A phenylalanine on one helix of the target, a bacterial muconolactone isomerase domain-containing protein, offers its aromatic ring to a 63-residue minibinder. Around it lie small residues, a second phenylalanine and several charged side chains.

Target sequence: MKILALEVENPACAQTVNPELLREEALAVKQLMQAGWIREIYFHAEAHTAVIVMEAQDRSEAEAFLFGLPLVRSGAIRFDIIPLEPYDGFNRLL

Starting binder: SEEEAEELLEEFADFIEEEYGDEEFLSEDNAENIARALAFFRVGLRLGFNYTFEEIYRHLKAQ

Folding the sequences together gives this model.
């Protein structure tokens, strides 16, 4: 199923973020993209928080994939996980 | 395997009880927590992630 994941920063843990951790984060994102679990990734244009489009079996599997990200493991960020369904509103036009 | 993930779940439940006294976290009344923990063990076994029970518990409690 398609899943939208929206980063939320944890201000209590913001000081744990450093350049080495950010490099590890990028490598982990790359690996999940190469494996086909992360399909697209963006930053929110103003907040610079991640916006991730994923493919997973369910919400729990998406949560488990995202835990592989060093910033999630450290507690610096979490994700609001939003499972998606196909848009069927065009059926109203029949 | 699914059997390995279920064995890890039982070990994880024992860890939580011993370290935190939180016997209800993975009880049958908390099926969502059971499903979340199993997903972590399945993904960890598939992708070779080596997470500690402490890290997993802390994450699941915070969410």
């Amino acid at each position: 199923m398609k899943i939208l994941a929206l980063e939320v920063e944890n201000p209590a843990c913001a000081q744990t973020v450093n350049p080495e951790l950010l490099r590890e984060e990028a490598l982990a994102v790359k690996q999940l993209m190469q494996a086909g679990w992360i399909r697209e990734i963006y930053f929110h244009a103003e907040a610079h928080t991640a916006v991730i489009v994923m493919e997973a079996q369910d919400r729990s599997e998406a949560e488990a994939f995202l835990f592989g990200l060093p910033l999630v493991r450290s507690g610096a960020i979490r994700f609001d996980i939003i499972p998606l369904e196909p848009y069927d509103g065009f059926n109203r036009l029949l | 395997s699914e059997e390995e993930a279920e064995e890890l779940l039982e070990e994880f439940a024992d860890f939580i009880e011993e370290e935190y006294g939180d016997e209800e976290f993975l009880s049958e009344d908390n099926a969502e927590n059971i499903a979340r923990a199993l997903a972590f063990f399945r993904v960890g076994l598939r992708l070779g992630f080596n997470y500690t029970f402490e890290e997993i518990y802390r994450h699941l409690k915070a969410q």

Nothing here has been tested at the bench; all structures and effects on binding are a model's predictions.

At the start, the binder's helix 2 lays F40, V43 and L47 across target A64, F65 and F67. A loop adds F49 and Y51, and helix 3 adds E55 and H59. Each candidate is made from the parent, the best design so far.

## Candidate 1

How do R46->M and E55->V affect affinity for the target?

Result: Predicted affinity falls sharply. In the parent, R46 forms a salt bridge with target E61, and E55 forms one with target R73. Neither uncharged replacement can do this, and the model finds no reliable placement for the binder. The two losses cannot be weighed separately.

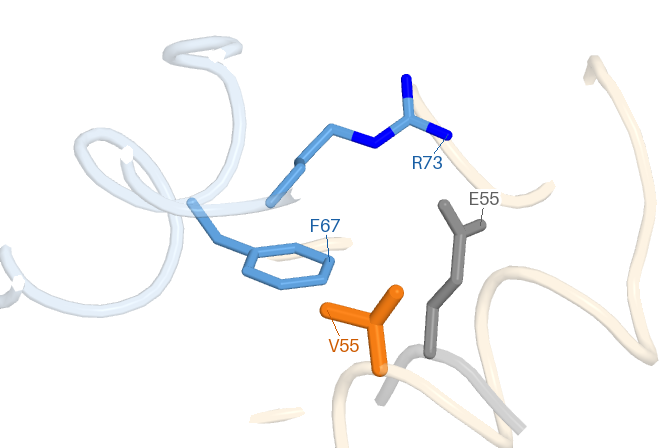
E55->V, overlaid on the parent's pose near target F67 and R73, with the old side chain gray, the new one orange and target residues blue. Dashes in these pictures mark polar contacts in a single prediction; only those that persist from model to model count as bonds in the text.

## Candidate 2

What is the net effect of A39->L and H59->N?

Result: A large loss in predicted binding, with no dependable pose. The parent's A39 rests against target S60, while H59 hydrogen-bonds to target E63 and touches F67. Leucine may crowd the first spot, and asparagine may be too short for the second.

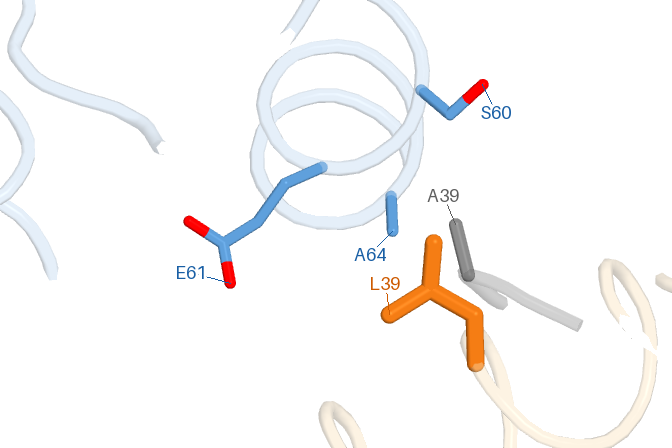
A39->L beside target S60, E61 and A64.

## Candidate 3

Are L47->R and I56->Q good or bad news for binding?

Result: Very bad news, the model predicts, and the binder's position becomes uncertain. In the parent, L47 lies against target F65 and I56 grazes target F67. Both mutations put polar groups near aromatic surface, which probably suits hydrocarbon better.

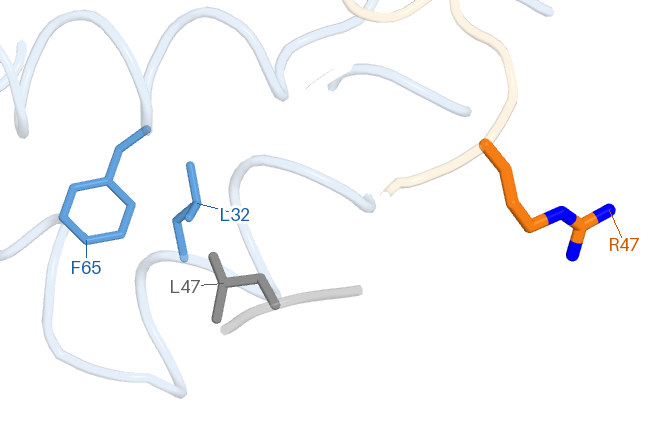
L47->R, overlaid on the parent's pose near target L32 and F65.

## Candidate 4

Do I34->L and L47->M improve binding?

Result: Yes, an improvement is predicted, and both are carried forward. Binder position 34 makes no lasting target contact either way. Where L47 meets only target F65, M47 also reaches target Q31, A35 and W37, with a backbone hydrogen bond to Q31. Binder F49 gains target L32, and binder Y51 adds contacts at target A64 and G68. Methionine's longer, flexible chain is a likely cause, though L34 may contribute.

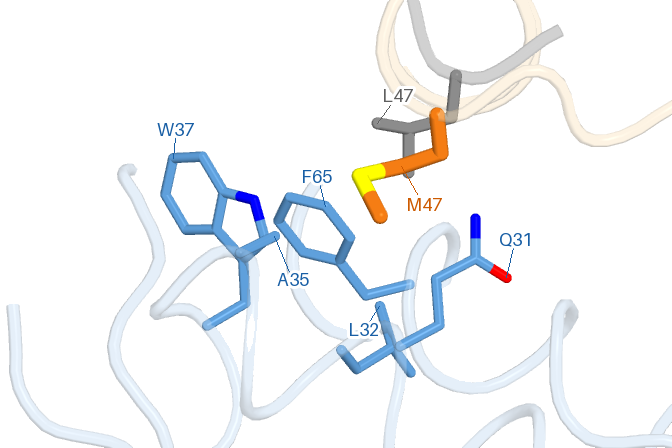
L47->M among target Q31, L32, A35, W37 and F65.

## Candidate 5

With F40->I and Y51->W, does the binder hold more tightly or more loosely than the parent?

Result: Neither; it is predicted to bind about as well. I40 keeps target A64 and F67 but loses E63. W51 retains only target F67, giving up R73 and the tyrosine's hydrogen bonds to the target backbone. New packing, of binder R36 on target E63 and binder I56 on target F67, may compensate.

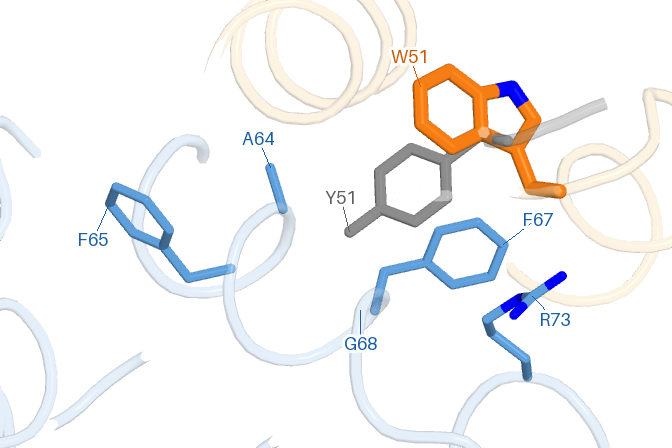
Y51->W with target A64, F65, F67, G68 and R73.

## Candidate 6

What do F40->Y and E55->H do to affinity?

Result: Computed affinity drops steeply, and no convincing pose emerges. The parent's F40 fits against target E63, A64 and F67, where an added hydroxyl may lack room. Histidine also cannot supply the negative charge that pairs binder E55 with target R73.

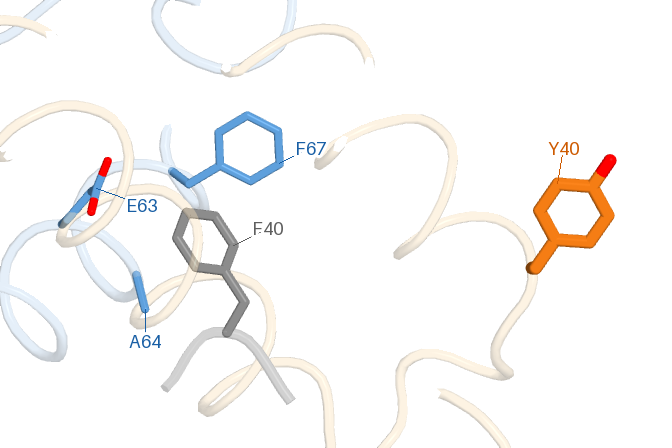
F40->Y, overlaid on the parent's pose near target E63, A64 and F67.

## Candidate 7

On balance, what comes of A39->H and Y51->W?

Result: A large net loss in predicted binding, with the pose unresolved. Tryptophan at binder position 51 is tolerated in candidate 5, so suspicion falls on the histidine. As in candidate 2, a larger side chain may not fit where alanine meets target S60.

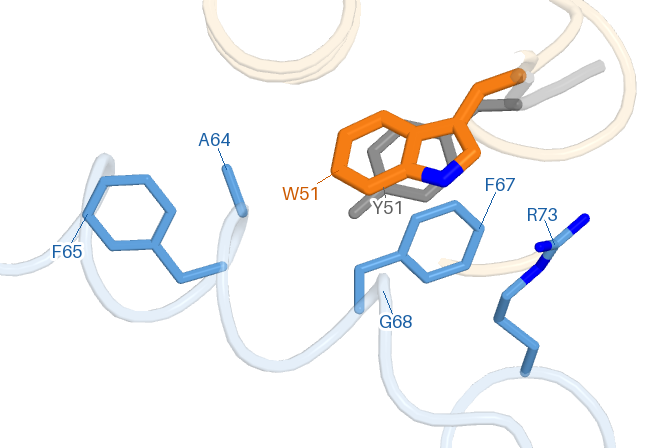
Y51->W near target A64, F65, F67, G68 and R73.

## Candidate 8

Do Y51->D and H59->L spell good or bad news?

Result: Bad news, with far weaker binding predicted. D51 forms a salt bridge with target R73, but binder E55 loses its own. The tyrosine's contacts with target A64, F67 and G68 vanish, and L59 no longer holds target E63 or F67. Swapping one charge pair for another apparently cannot repay the loss of two rings against target F67.

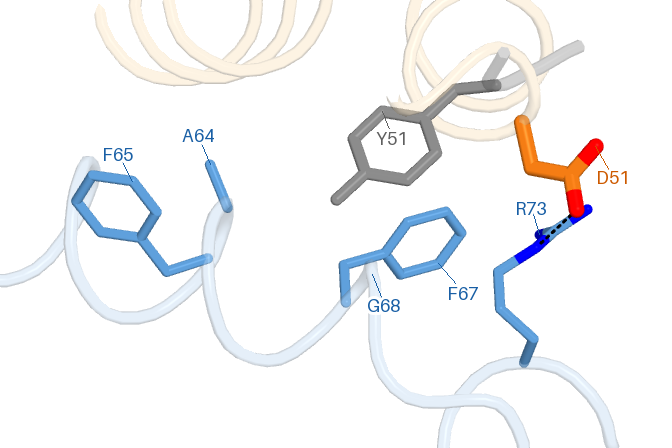
Y51->D with target A64, F65, F67, G68 and R73.

## Candidate 9

Is the variant with Y51->F and H59->K an improvement?

Result: Yes, modelled binding improves, and this becomes the parent. F51 lacks the hydroxyl that bonds to the backbone of target A64 and G68, yet keeps its ring against F67, G68 and R73. K59 touches target E63 and F67 without the histidine's hydrogen bond, while binder F49 gains a backbone hydrogen bond to target R73. The lost bonds seem dispensable here, though neither mutation can be credited alone.

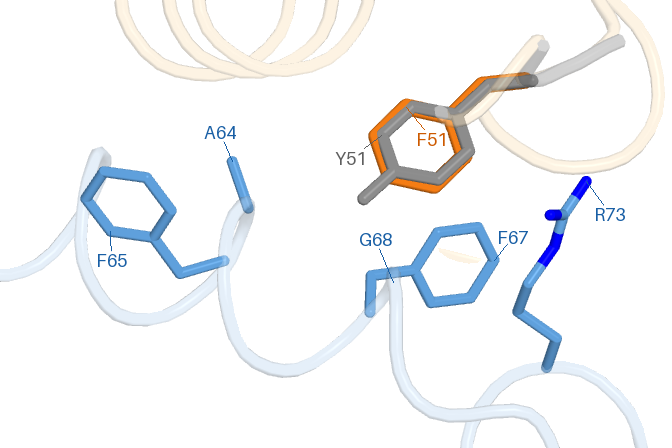
Y51->F with target A64, F65, F67, G68 and R73.

## Candidate 10

Do M47->L and F51->Y tighten or loosen the binder's hold?

Result: The predicted hold is much looser. L47 retreats to target F65 alone, leaving Q31, L32, A35 and W37, and binder F49 loses target L32 and R73. Y51 regains its hydrogen bonds without rescuing the design. Together with candidate 4, this suggests that methionine's reach matters.

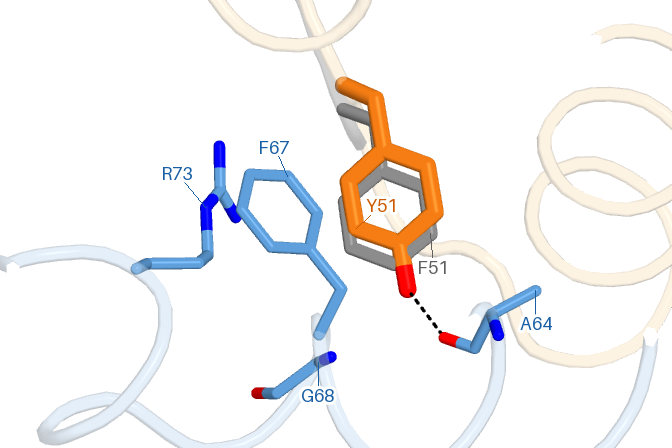
F51->Y beside target A64, F67, G68 and R73.

## Candidate 11

How does affinity respond to F40->M and E55->Y?

Result: It is expected to decrease greatly, and the binder cannot be placed with confidence. Methionine removes the flat ring that covers target E63, A64 and F67, while tyrosine removes the charge facing target R73. Since binder position 40 accepts isoleucine in candidate 5, the change at 55 may be the costlier one.

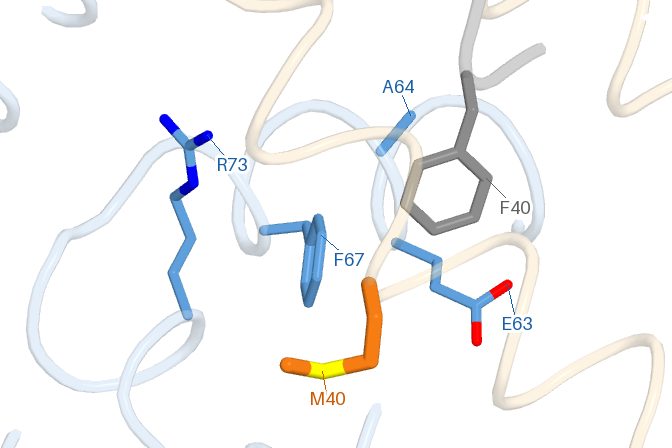
F40->M, overlaid on the parent's pose near target E63, A64, F67 and R73.

## Candidate 12

What is the overall effect of F49->S and F51->Y?

Result: A heavy loss in computed binding. The parent's F49 spans target L32 and G68, with a backbone hydrogen bond to R73. Serine keeps none of these, and binder M47 slips from target A35. Y51 preserves the ring's packing, so the small, polar serine is the likelier cause.

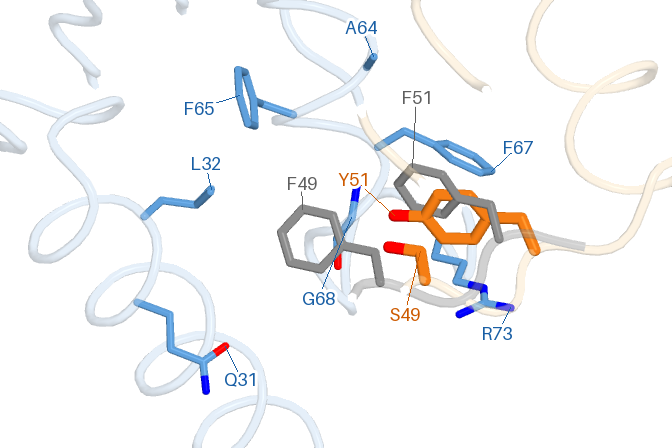
F49->S and F51->Y among target Q31, L32, A64, F65, F67, G68 and R73.

## Candidate 13

Is the pair F41->L and K59->H good or bad news?

Result: Good news for predicted binding, and both pass into the parent. H59 recovers its hydrogen bond to target E63 while staying against F67. Binder position 41 has no stable target contact before or after, so any contribution from leucine is probably indirect.

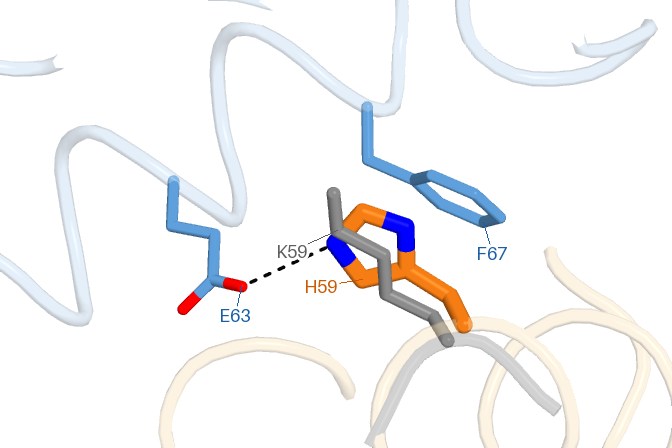
K59->H beside target E63 and F67.

## Candidate 14

Do M47->N and L60->H improve on the parent?

Result: No, the model predicts a large regression. Short, polar N47 only brushes target W37 and F65, abandoning Q31, L32 and A35. Binder R46 and F49 also lose target W37 and L32, respectively. Binder L60 has only a faint contact with target E63 to lose, which points toward position 47.

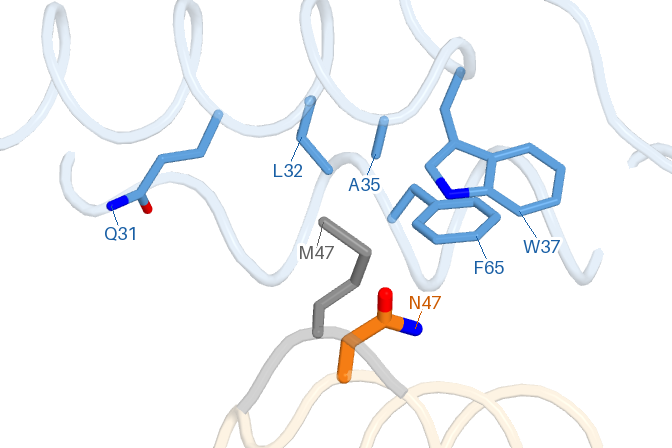
M47->N among target Q31, L32, A35, W37 and F65.

## Candidate 15

Is binding tighter or looser with R46->P and H59->I?

Result: Far looser, by prediction. P46 gives up the arginine's salt bridge to target E61 and its contact with W37, and proline may also distort helix 2. I59 keeps target F67 but cannot hydrogen-bond to E63. Binder R42 takes over the bridge to target E61, apparently without making up the difference.

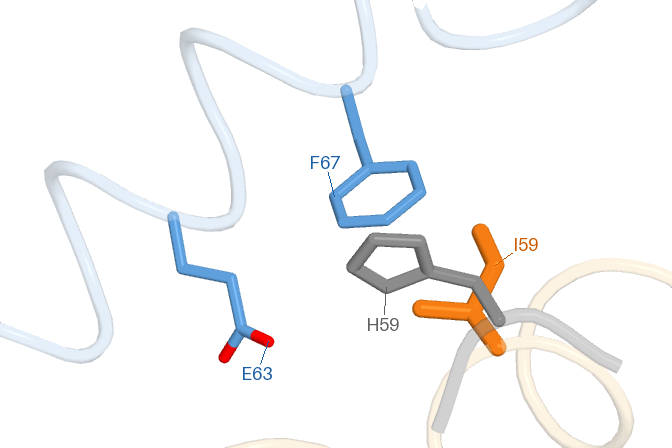
H59->I beside target E63 and F67.

## Candidate 16

What happens to affinity with F51->Y and H59->I?

Result: Predicted affinity decreases. Y51 keeps its packing and adds hydrogen bonds to the backbone of target A64 and G68, while I59 again loses the bond to target E63. The decline is milder than in candidate 15, suggesting that proline does additional harm there.

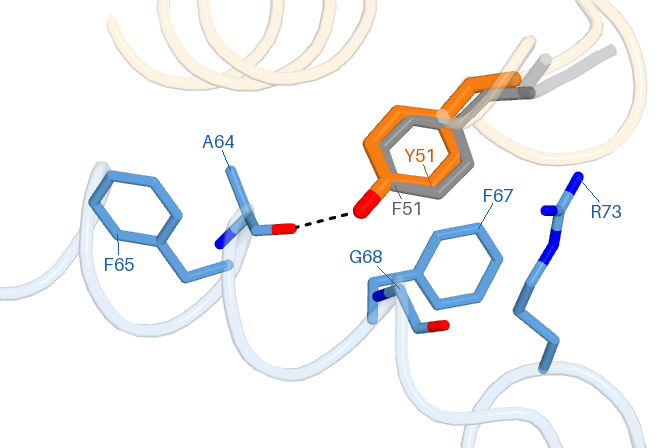
F51->Y with target A64, F65, F67, G68 and R73.

## Candidate 17

What net change follows from L38->N and G44->I?

Result: Essentially none in modelled binding. Neither helix 2 position holds the target, before or after. Elsewhere, binder M47 and F49 lose target L32, and binder N50 hydrogen-bonds to target R73 as F49's bond disappears. The contacts do not clearly explain why these shifts balance. The parent stays.

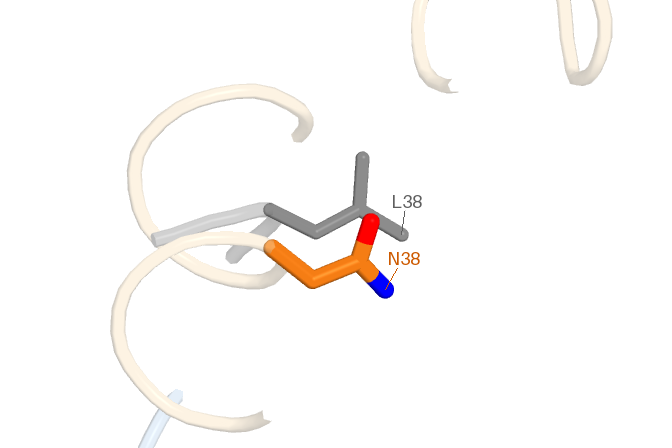
L38->N, with no target residue close enough to draw.

## Candidate 18

Are F51->E and Q63->R in the binder welcome or unwelcome news?

Result: Unwelcome; predicted binding is far weaker, with no trustworthy pose. Glutamate might pair with target R73, but it removes the ring lying on target F67 and G68, echoing the aspartate in candidate 8. Binder Q63 only skims target E63 in the parent, making it the lesser suspect.

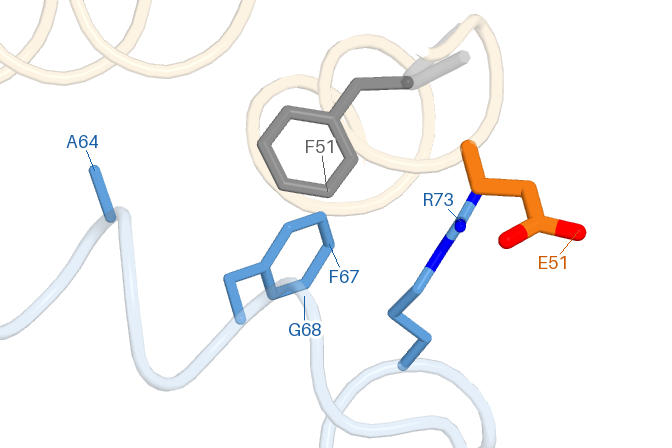
F51->E, overlaid on the parent's pose near target A64, F67, G68 and R73.

## Candidate 19

Does combining R46->M with F51->Y improve binding?

Result: No, predicted binding is about the same, and the parent stays. M46 loses the salt bridge to target E61 but lies against W37 and F65, while binder R42 picks up that bridge. Y51 restores its bonds to the target backbone. This tolerance for M46 suggests that E55->V is the greater problem in candidate 1, although the parents differ.

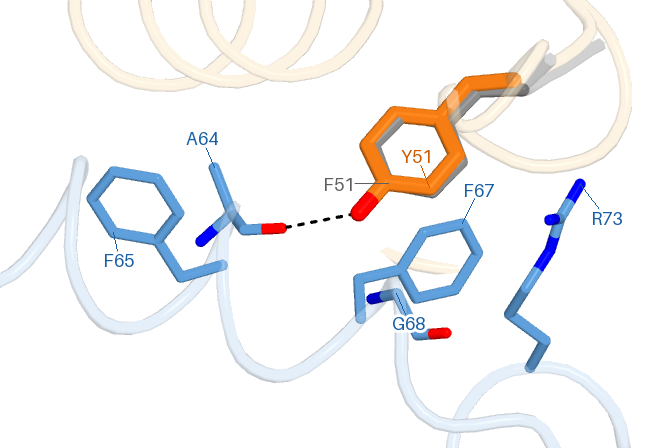
F51->Y near target A64, F65, F67, G68 and R73.

## What the target wants

The best design is candidate 13, predicted to bind far better than the start. It carries I34->L, F41->L, L47->M and Y51->F.

Final binder: SEEEAEELLEEFADFIEEEYGDEEFLSEDNAENLARALAFLRVGLRMGFNFTFEEIYRHLKAQ

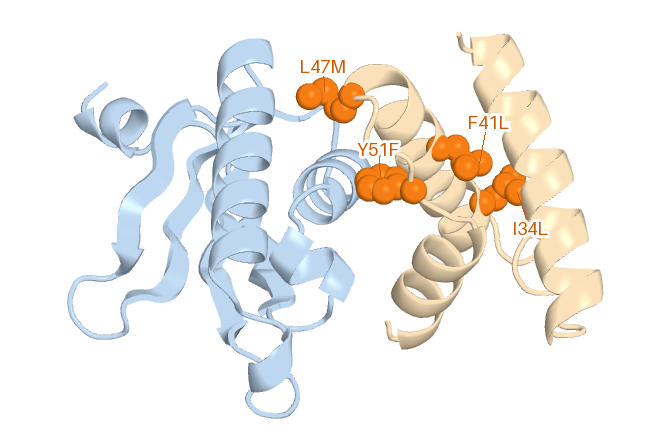
The final complex, with the target pale blue, the binder pale orange and side chains that differ from the start as orange spheres.

The predictions favor a hydrophobic center on the binder. Methionine at 47 reaches target Q31, L32, A35 and F65, phenylalanine at 49 spans target L32 and G68, and an aromatic ring at 51 covers target F67. The best design has phenylalanine there, though tyrosine and tryptophan are tolerated in some combinations. Binder F40 and V43 cover target A64 and the neighboring rings, with a small alanine at 39 against target S60.

Around that center, the predictions favor glutamate at 55 for target R73, histidine at 59 and arginine at 36 for target E63, and an arginine, at 46 or 42, for target E61.

They disfavor bulk at binder position 39, polar side chains at 47 or 49, acids at 51, proline at 46 and loss of the charge at 55. Because every candidate changes two positions, each of these preferences remains an inference.